Antibody swaps against bacterial ATP synthase subunit delta

The target is bacterial ATP synthase subunit delta: MIELSPLARPYAKAIFSAALDAGNHEIVAKDLALLSVLSQTQEVSRLIEDPELSKDKIAQTIIGLADGEVDKLANKMLELLADNKRLNLIEAINTSYQELLEQHNNTSSIVVNVANLPSEDNKNMIIEKLLSEHGEGSNIEFSEDPSIMGGLSIKIGDETLDLSIRGKVKKLVNQLNF

The starting antibody Fv, numbered sequentially along each chain, is: VH: QVQLQESGPGLVKPSETLSLTCTVSGFSLDDYNMHWVRQAPGKGLEWLGVIAQLGVKFYNTPFTSRLTISVDTSKNQFSLKLSSVTAADTAVYYCARSDYNGFDHWGQGTLVTVSS VL: EIVLTQSPDFQSVTPKEKVTITCRASQSVDTSLHWYQQKPDQSPKLLIKHASTLESGIPSRFSGSGSGTDFTLTINSLEAEDAATYYCQQKDPIQRTFGQGTKLEIK

A model of the two together, with the target as the first chain:
Amino acid sequence: MIELSPLARPYAKAIFSAALDAGNHEIVAKDLALLSVLSQTQEVSRLIEDPELSKDKIAQTIIGLADGEVDKLANKMLELLADNKRLNLIEAINTSYQELLEQHNNTSSIVVNVANLPSEDNKNMIIEKLLSEHGEGSNIEFSEDPSIMGGLSIKIGDETLDLSIRGKVKKLVNQLNF
Amino acid sequence: QVQLQESGPGLVKPSETLSLTCTVSGFSLDDYNMHWVRQAPGKGLEWLGVIAQLGVKFYNTPFTSRLTISVDTSKNQFSLKLSSVTAADTAVYYCARSDYNGFDHWGQGTLVTVSS
Amino acid sequence: EIVLTQSPDFQSVTPKEKVTITCRASQSVDTSLHWYQQKPDQSPKLLIKHASTLESGIPSRFSGSGSGTDFTLTINSLEAEDAATYYCQQKDPIQRTFGQGTKLEIK
Repeated sequence: MIELSPLARPYAKAIFSAALDAGNHEIVAKDLALLSVLSQTQEVSRLIEDPELSKDKIAQTIIGLADGEVDKLANKMLELLADNKRLNLIEAINTSYQELLEQHNNTSSIVVNVANLPSEDNKNMIIEKLLSEHGEGSNIEFSEDPSIMGGLSIKIGDETLDLSIRGKVKKLVNQLNF
Repeated sequence: QVQLQESGPGLVKPSETLSLTCTVSGFSLDDYNMHWVRQAPGKGLEWLGVIAQLGVKFYNTPFTSRLTISVDTSKNQFSLKLSSVTAADTAVYYCARSDYNGFDHWGQGTLVTVSS
Repeated sequence: EIVLTQSPDFQSVTPKEKVTITCRASQSVDTSLHWYQQKPDQSPKLLIKHASTLESGIPSRFSGSGSGTDFTLTINSLEAEDAATYYCQQKDPIQRTFGQGTKLEIK
């Protein structure tokens, strides 16, 4: 079985980046999942493998089978795959995209590491500050870690912040393009 | 103006093949997914299958051995054949076009009775 | 196969009241769920697409909500012409299914 993941990753990264910029990354995820299911059916796989069929017409057939709004980016991806004769990558692209989406969603999880758990009043002040800076939908958890020599260490997603809360917040805000 | 019209015999004998045709106007069959749906008297809607571009078809699982859906684009028609019918196949049969988000246009339906 | 279960099967309703019909999916369909109205001796008519988007020409007293597995059709201030059977449908392109239907009658 030929591994398609390395061939699919550039497509997945490109469409994920474009979807983030457009604010459509979750809609595109649903569309790619649907296109992946369709591409794996025997009826559609037969079309994709047929050397005599126009790849553009195969792409339009798949879009029509989705029977709904396929976002402009998902449609564009299919057109590009047809042009490059790579419609067989649809499943692998979806897999890579869903991994990128999961990683992105984990960066919205905030863990506050403290040497000693603060009082409920101090917790609430920290939560209010973080929500005001990162958005009301952020998930905030407190974790006690005595190896922290005092103060706070804030982890947002997979990224660990080693600087002061103000410095790390500024860096993160710039990186997330708020 | 989009129109769909079912036609075919109203009475079919058990064990024979039910044959229906849907004639369309106001759009091209090449551009849409076309569906068959039926409704037994006093019962709910039952999706039978779809035919799409390039002859791609999906049938509802209980019907995969008995159902054939086909299209004749030169006549603006698509058809249903259901073999080995029984009284349980007595229903109003609808053809429908799928809009991207639903079945936006339906035929008026035709009653098919399966009876000796 | 995704099974859609509607509640209730039947409801006797009074004009001008608010009516709520539910549809529960056996697995998540996200927002890929449609609602149809079928009046006696008529073809079904699309009311609501994608769980909550009102189809063109449908009165604003109809609304839909939900995602995942639990969906609701609401009729605010019921009118006599709303006596019909209502169906939910999920849009799996390989295997479409309808709910069993909810019949509304005017008291």

All structures and outcomes here are computed predictions, and none comes from an experiment.

Heavy-chain Y100 sits in CDR-H3, with no contacts to assign because the starting design has no reliable placement on the target. After Y100H, is the antibody predicted to bind more or less avidly? Far more avidly, it seems, and this variant becomes the baseline, the best design so far. H100 rests against target G68. The smaller ring may fit beside this target loop where tyrosine cannot.

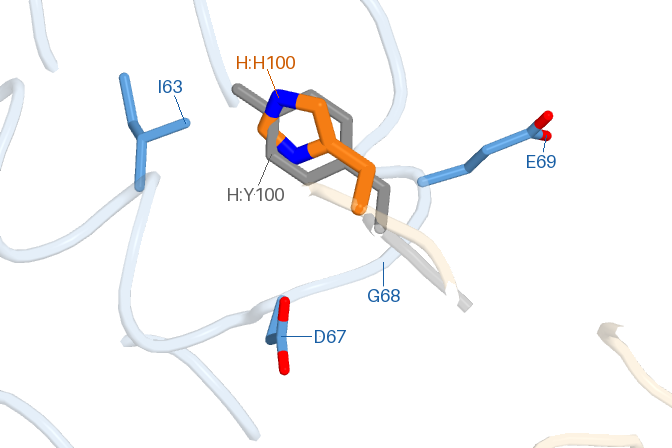
Heavy-chain Y100H is shown with the old side chain in gray, the new one in orange, and target I63, D67, G68 and E69 in blue. Each close-up shows one of several predicted models, with close polar atoms joined by dashes; the text follows the consensus of the predictions, so the two can differ.

Heavy-chain N33 in CDR-H1 hydrogen-bonds to the backbone of target G64, and light-chain P93 in CDR-L3 touches target V37. Should the pair N33D and P93E be avoided? Yes, predicted binding drops sharply, and the baseline stays. The antibody no longer docks convincingly. New negative charges probably suit neither a hydrophobic patch nor the neighborhood of target D67, though either swap could be responsible.

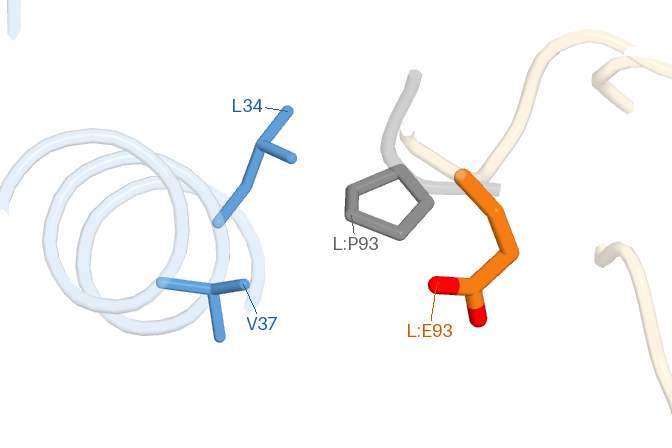
Light-chain P93E is laid onto the baseline pose beside target L34 and V37.

Heavy-chain D99 in CDR-H3 only grazes target D67, while light-chain P93 lies against target V37. Should we expect D99G with P93I to leave binding intact, or change it? Change it for the better, the prediction says, and both swaps join the baseline. The G99 backbone hydrogen-bonds to target D67, and I93 reaches target L34, V37 and L38. Less repulsion between acids and fuller hydrophobic packing could each contribute.

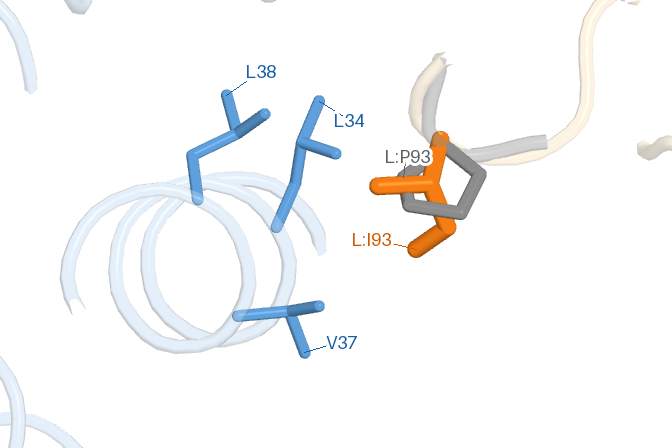
Light-chain P93I appears with target L34, V37 and L38.

Light-chain I93 now covers those three residues, and its neighbor I94 meets target L38 and L65. After I93V and I94L, does the antibody bind more or less avidly? Apparently neither; modelled binding looks about the same, so the baseline stands. Both positions keep their partners, suggesting tolerance for similar aliphatic side chains. Elsewhere, heavy-chain H100 gains a backbone hydrogen bond with target G68, light-chain K91 reaches target E69, and heavy-chain S98 loses its bond to target D67.

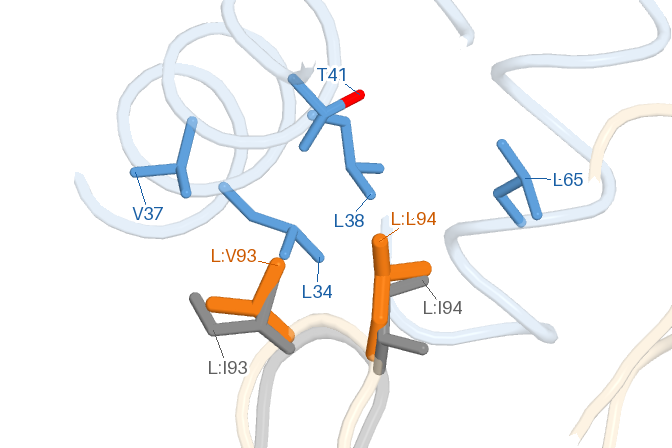
Light-chain I93V and I94L appear with target L34, V37, L38, T41 and L65.

In CDR-H2, heavy-chain L54 nestles against target L47, K57 and I58, and heavy-chain F58 against target T41, E43 and L65. Should L54Q with F58H be avoided? Yes, computed binding falls steeply, and neither swap is kept. No dependable binding arrangement remains. Both swaps make hydrophobic side chains more polar, which likely undermines packing on the target's helices, but their effects cannot be separated.

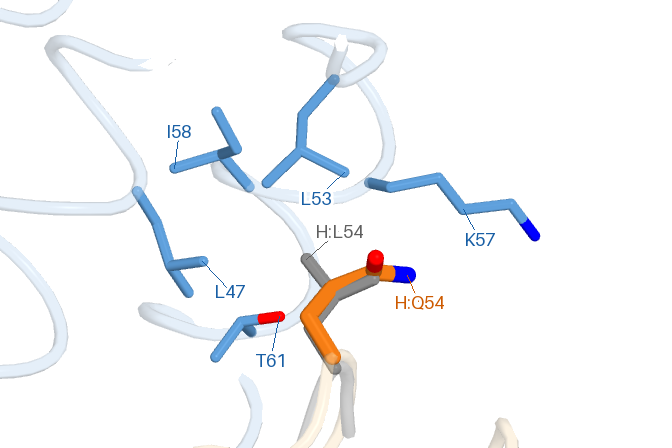
Heavy-chain L54Q is shown among target L47, K57, I58 and T61.

Heavy-chain S98 in CDR-H3 hydrogen-bonds to target D67. Should we expect S98R to leave binding intact, or change it? The prediction is a change for the worse, so serine stays. R98 forms a salt bridge with target D67, but heavy-chain V56 loses touch with target T61. Accommodating the long arginine may cost more than the charge pair returns.

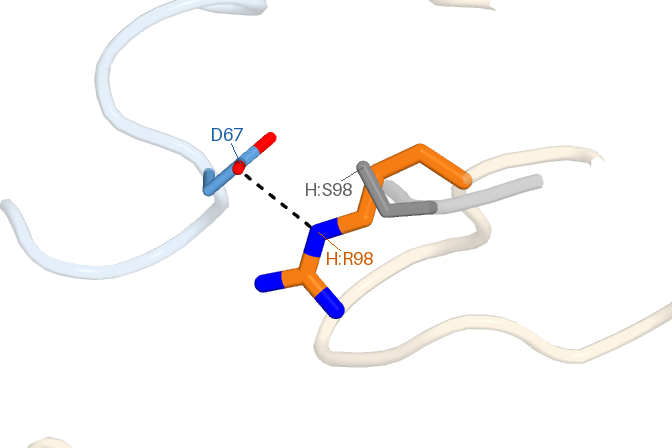
Heavy-chain S98R is shown beside target D67.

Light-chain K91 in CDR-L3 leans on target D67. After K91R, is predicted binding more or less avid? Less avid, it seems, and the baseline keeps lysine. R91 hydrogen-bonds to the backbones of target L65 and A66 and touches target A66 and E69, while light-chain I94 loses target L65. The broader guanidinium group may win its polar contacts at the expense of hydrophobic packing.

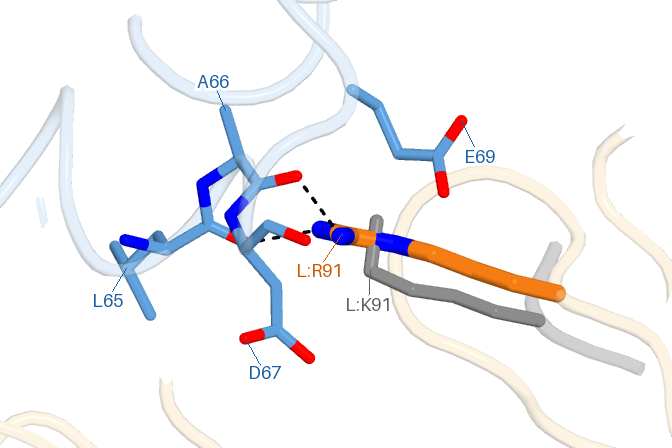
Light-chain K91R appears with target L65, A66, D67 and E69.

Heavy-chain V56 in CDR-H2 sits against target L47 and T61. Should V56L be avoided? Yes, modelled binding drops a long way, and the swap is discarded. L56 touches target E43 and L47 but misses T61. Heavy-chain A52 also loses target L65, and heavy-chain S98 its bond to target D67, suggesting that the longer side chain shifts a snug interface.

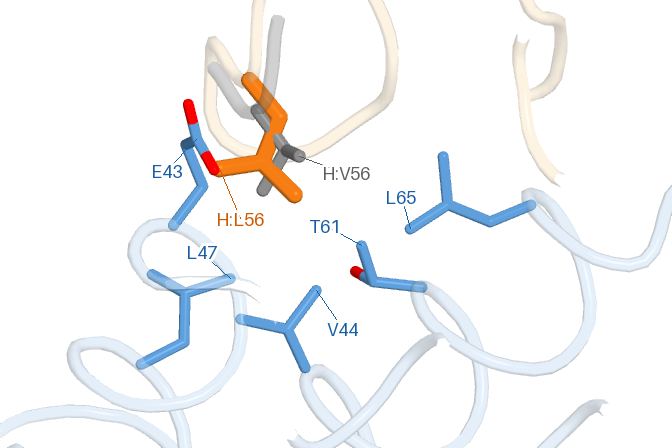
Heavy-chain V56L is shown among target E43, V44, L47, T61 and L65.

Heavy-chain F58 covers target T41, E43 and L65, and light-chain R96 in CDR-L3 makes a salt bridge with target D67. Would F58V with R96K leave binding intact, or change it? It is predicted to change greatly for the worse, so the baseline holds. This variant finds no convincing position on the target. Valine may leave a gap where the ring was, or lysine may reach the acid less well.

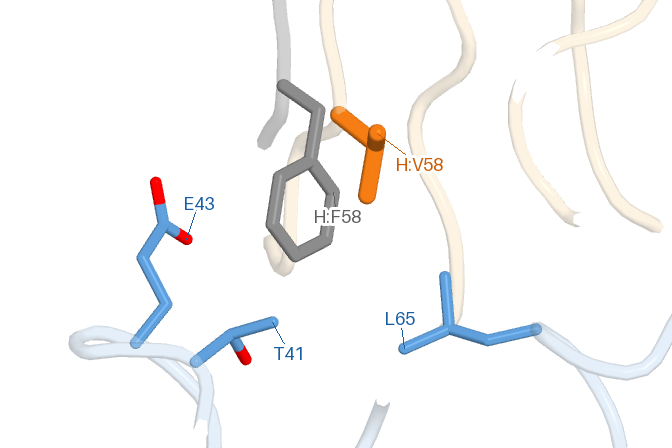
Heavy-chain F58V appears with target T41, E43 and L65.

Between them, heavy-chain L54 and V56 contact target L47, K57, I58 and T61. After L54G and V56T, is the antibody expected to bind more or less avidly? Far less avidly, it seems, and both swaps are dropped. Its placement becomes uncertain. Glycine removes a side chain and threonine trades a methyl for a hydroxyl, so together they probably strip away too much hydrophobic surface.

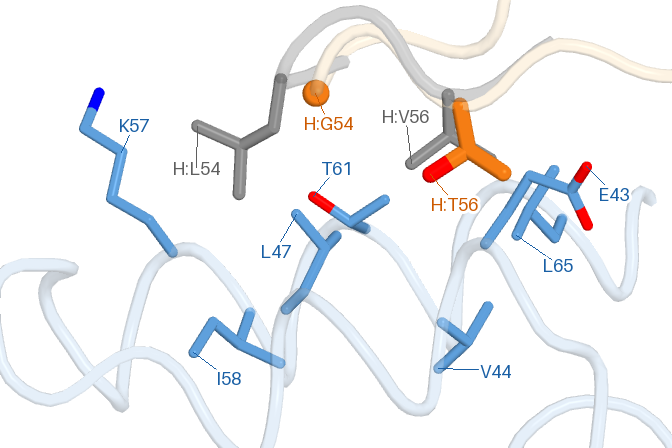
Heavy-chain L54G and V56T are laid onto the baseline pose near target L47, K57, I58 and T61.

Heavy-chain K57 in CDR-H2 merely brushes target E43. Should K57R be avoided? Not necessarily; it is roughly neutral in the prediction, and the baseline is unchanged. Arginine makes the same faint contact, as might be expected at the edge of an interface.

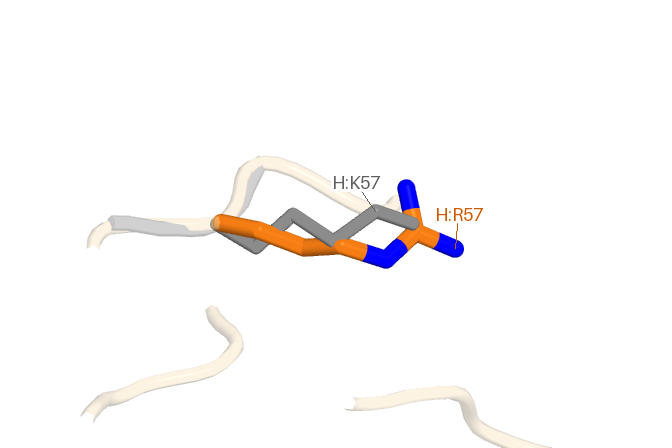
Heavy-chain K57R is shown with no target residue near enough to draw.

Should we expect heavy-chain K57A, which removes the charge from that glancing contact with target E43, to leave binding intact or change it? Computed binding stays essentially intact, and the baseline again stands. Alanine still skims target E43, although heavy-chain V56 loses target T61. Neither charge nor length seems to matter much here.

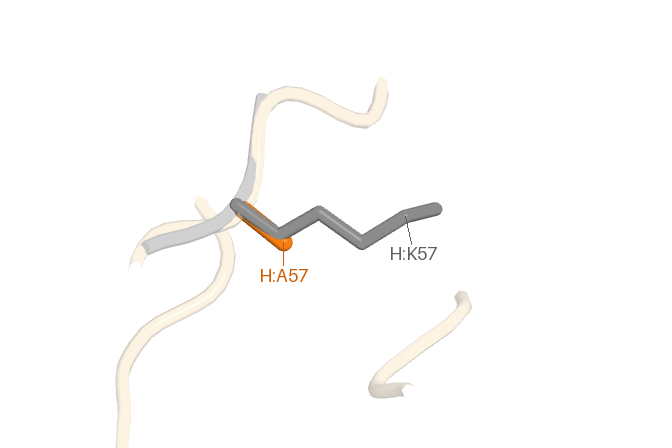
Heavy-chain K57A is shown without target residues, as none lies close enough.

Light-chain I94 presses against target L38 and L65. After I94Y, is modelled binding more or less avid? Much less avid, it seems, so isoleucine remains. Y94 meets target V37 and T41 instead, light-chain K91 gains target A66, and heavy-chain F58 loses target E43. The ring is probably too bulky for a spot that accepts isoleucine or leucine.

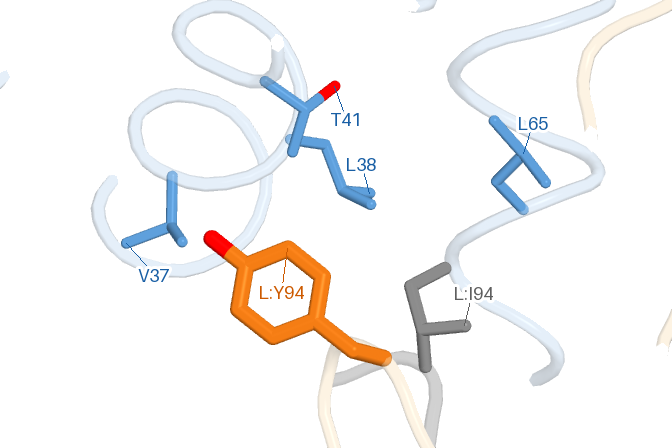
Light-chain I94Y appears with target V37, L38, T41 and L65.

Heavy-chain Q53 in CDR-H2 touches target T61, while heavy-chain N101 in CDR-H3 has no lasting target contact. Should Q53R with N101G be avoided? No, the pair greatly boosts predicted binding and enters the baseline. R53 lies along target Q60 and T61 and hydrogen-bonds to the Q60 backbone, and G101 bonds backbone to backbone with target D67. Heavy-chain N33 gains a hydrogen bond to that same aspartate, and light-chain K91 gains contact with target E69. Arginine's reach and a closer approach allowed by glycine are both plausible causes.

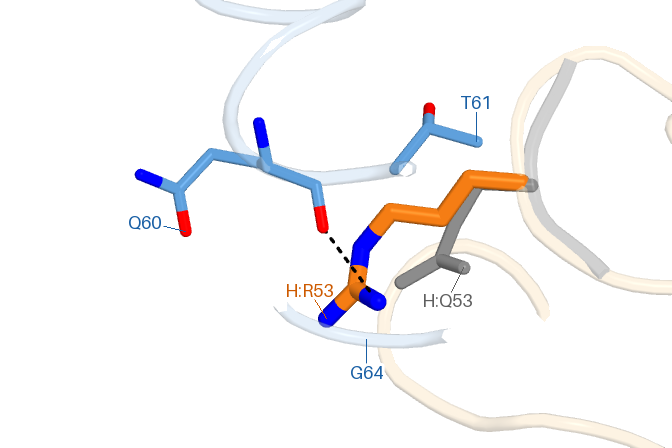
Heavy-chain Q53R is shown beside target Q60, T61 and G64.

Heavy-chain R53 now engages target Q60 and T61, and light-chain K91 touches target D67 and forms a salt bridge with target E69. Should we expect R53Q with K91R to leave binding intact, or change it? Change it much for the worse, by prediction, so neither is adopted. Q53 keeps only target T61. R91 again bonds to the backbones of target L65 and A66, and the salt bridge disappears. Light-chain I94 once more loses target L65, and heavy-chain V56 loses target E43. K91R alone does less harm in the earlier baseline, which hints that R53 matters without proving it.

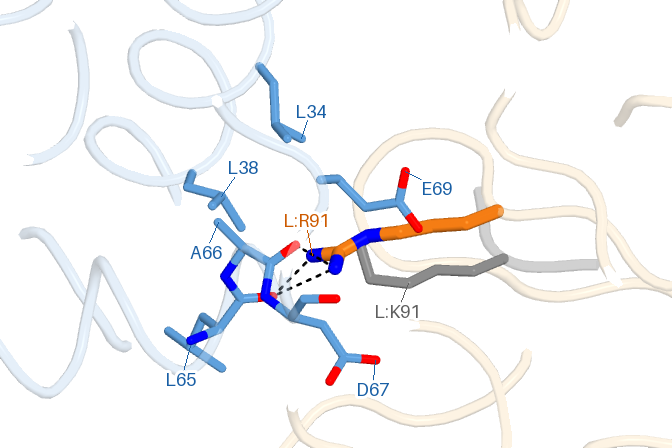
Light-chain K91R is shown among target L34, L38, L65, A66, D67 and E69.

The best design overall carries heavy-chain Q53R, D99G, Y100H and N101G with light-chain P93I. It has a confidently modelled interface and is predicted to bind far better than the start: VH: QVQLQESGPGLVKPSETLSLTCTVSGFSLDDYNMHWVRQAPGKGLEWLGVIARLGVKFYNTPFTSRLTISVDTSKNQFSLKLSSVTAADTAVYYCARSGHGGFDHWGQGTLVTVSS VL: EIVLTQSPDFQSVTPKEKVTITCRASQSVDTSLHWYQQKPDQSPKLLIKHASTLESGIPSRFSGSGSGTDFTLTINSLEAEDAATYYCQQKDIIQRTFGQGTKLEIK

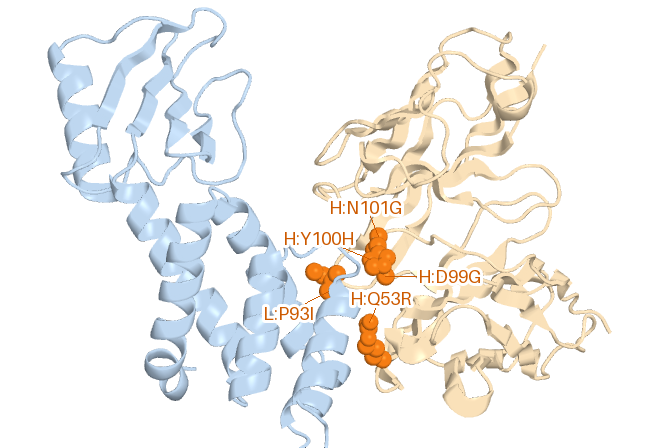
The whole final complex shows the target in pale blue and the antibody in pale orange, with side chains that differ from the start as orange spheres.

On the target's helices, the predictions favor closely fitted hydrophobic side chains: heavy-chain A52, L54, V56 and F58 around target L47, I58 and L65, and aliphatic residues at light-chain 93 and 94 against target L34, V37 and L38. Heavy-chain R53 adds a long reach to the backbone of target Q60, while heavy-chain 57 tolerates variation.

At the target's acidic loop, they favor small residues and hydrogen bonds. Heavy-chain N33, S98, G99 and G101 surround target D67, and histidine is preferred to tyrosine at heavy-chain 100. The positive charges come from light-chain R96, paired with target D67, and light-chain K91, paired with target E69.

The predictions disfavor extra bulk at heavy-chain 56 and 98 and light-chain 91 and 94, even when it brings new bonds. On the evidence of paired swaps only, they also discourage acids at heavy-chain 33 and light-chain 93, smaller or more polar residues in the hydrophobic CDR-H2 cluster, and lysine at light-chain 96.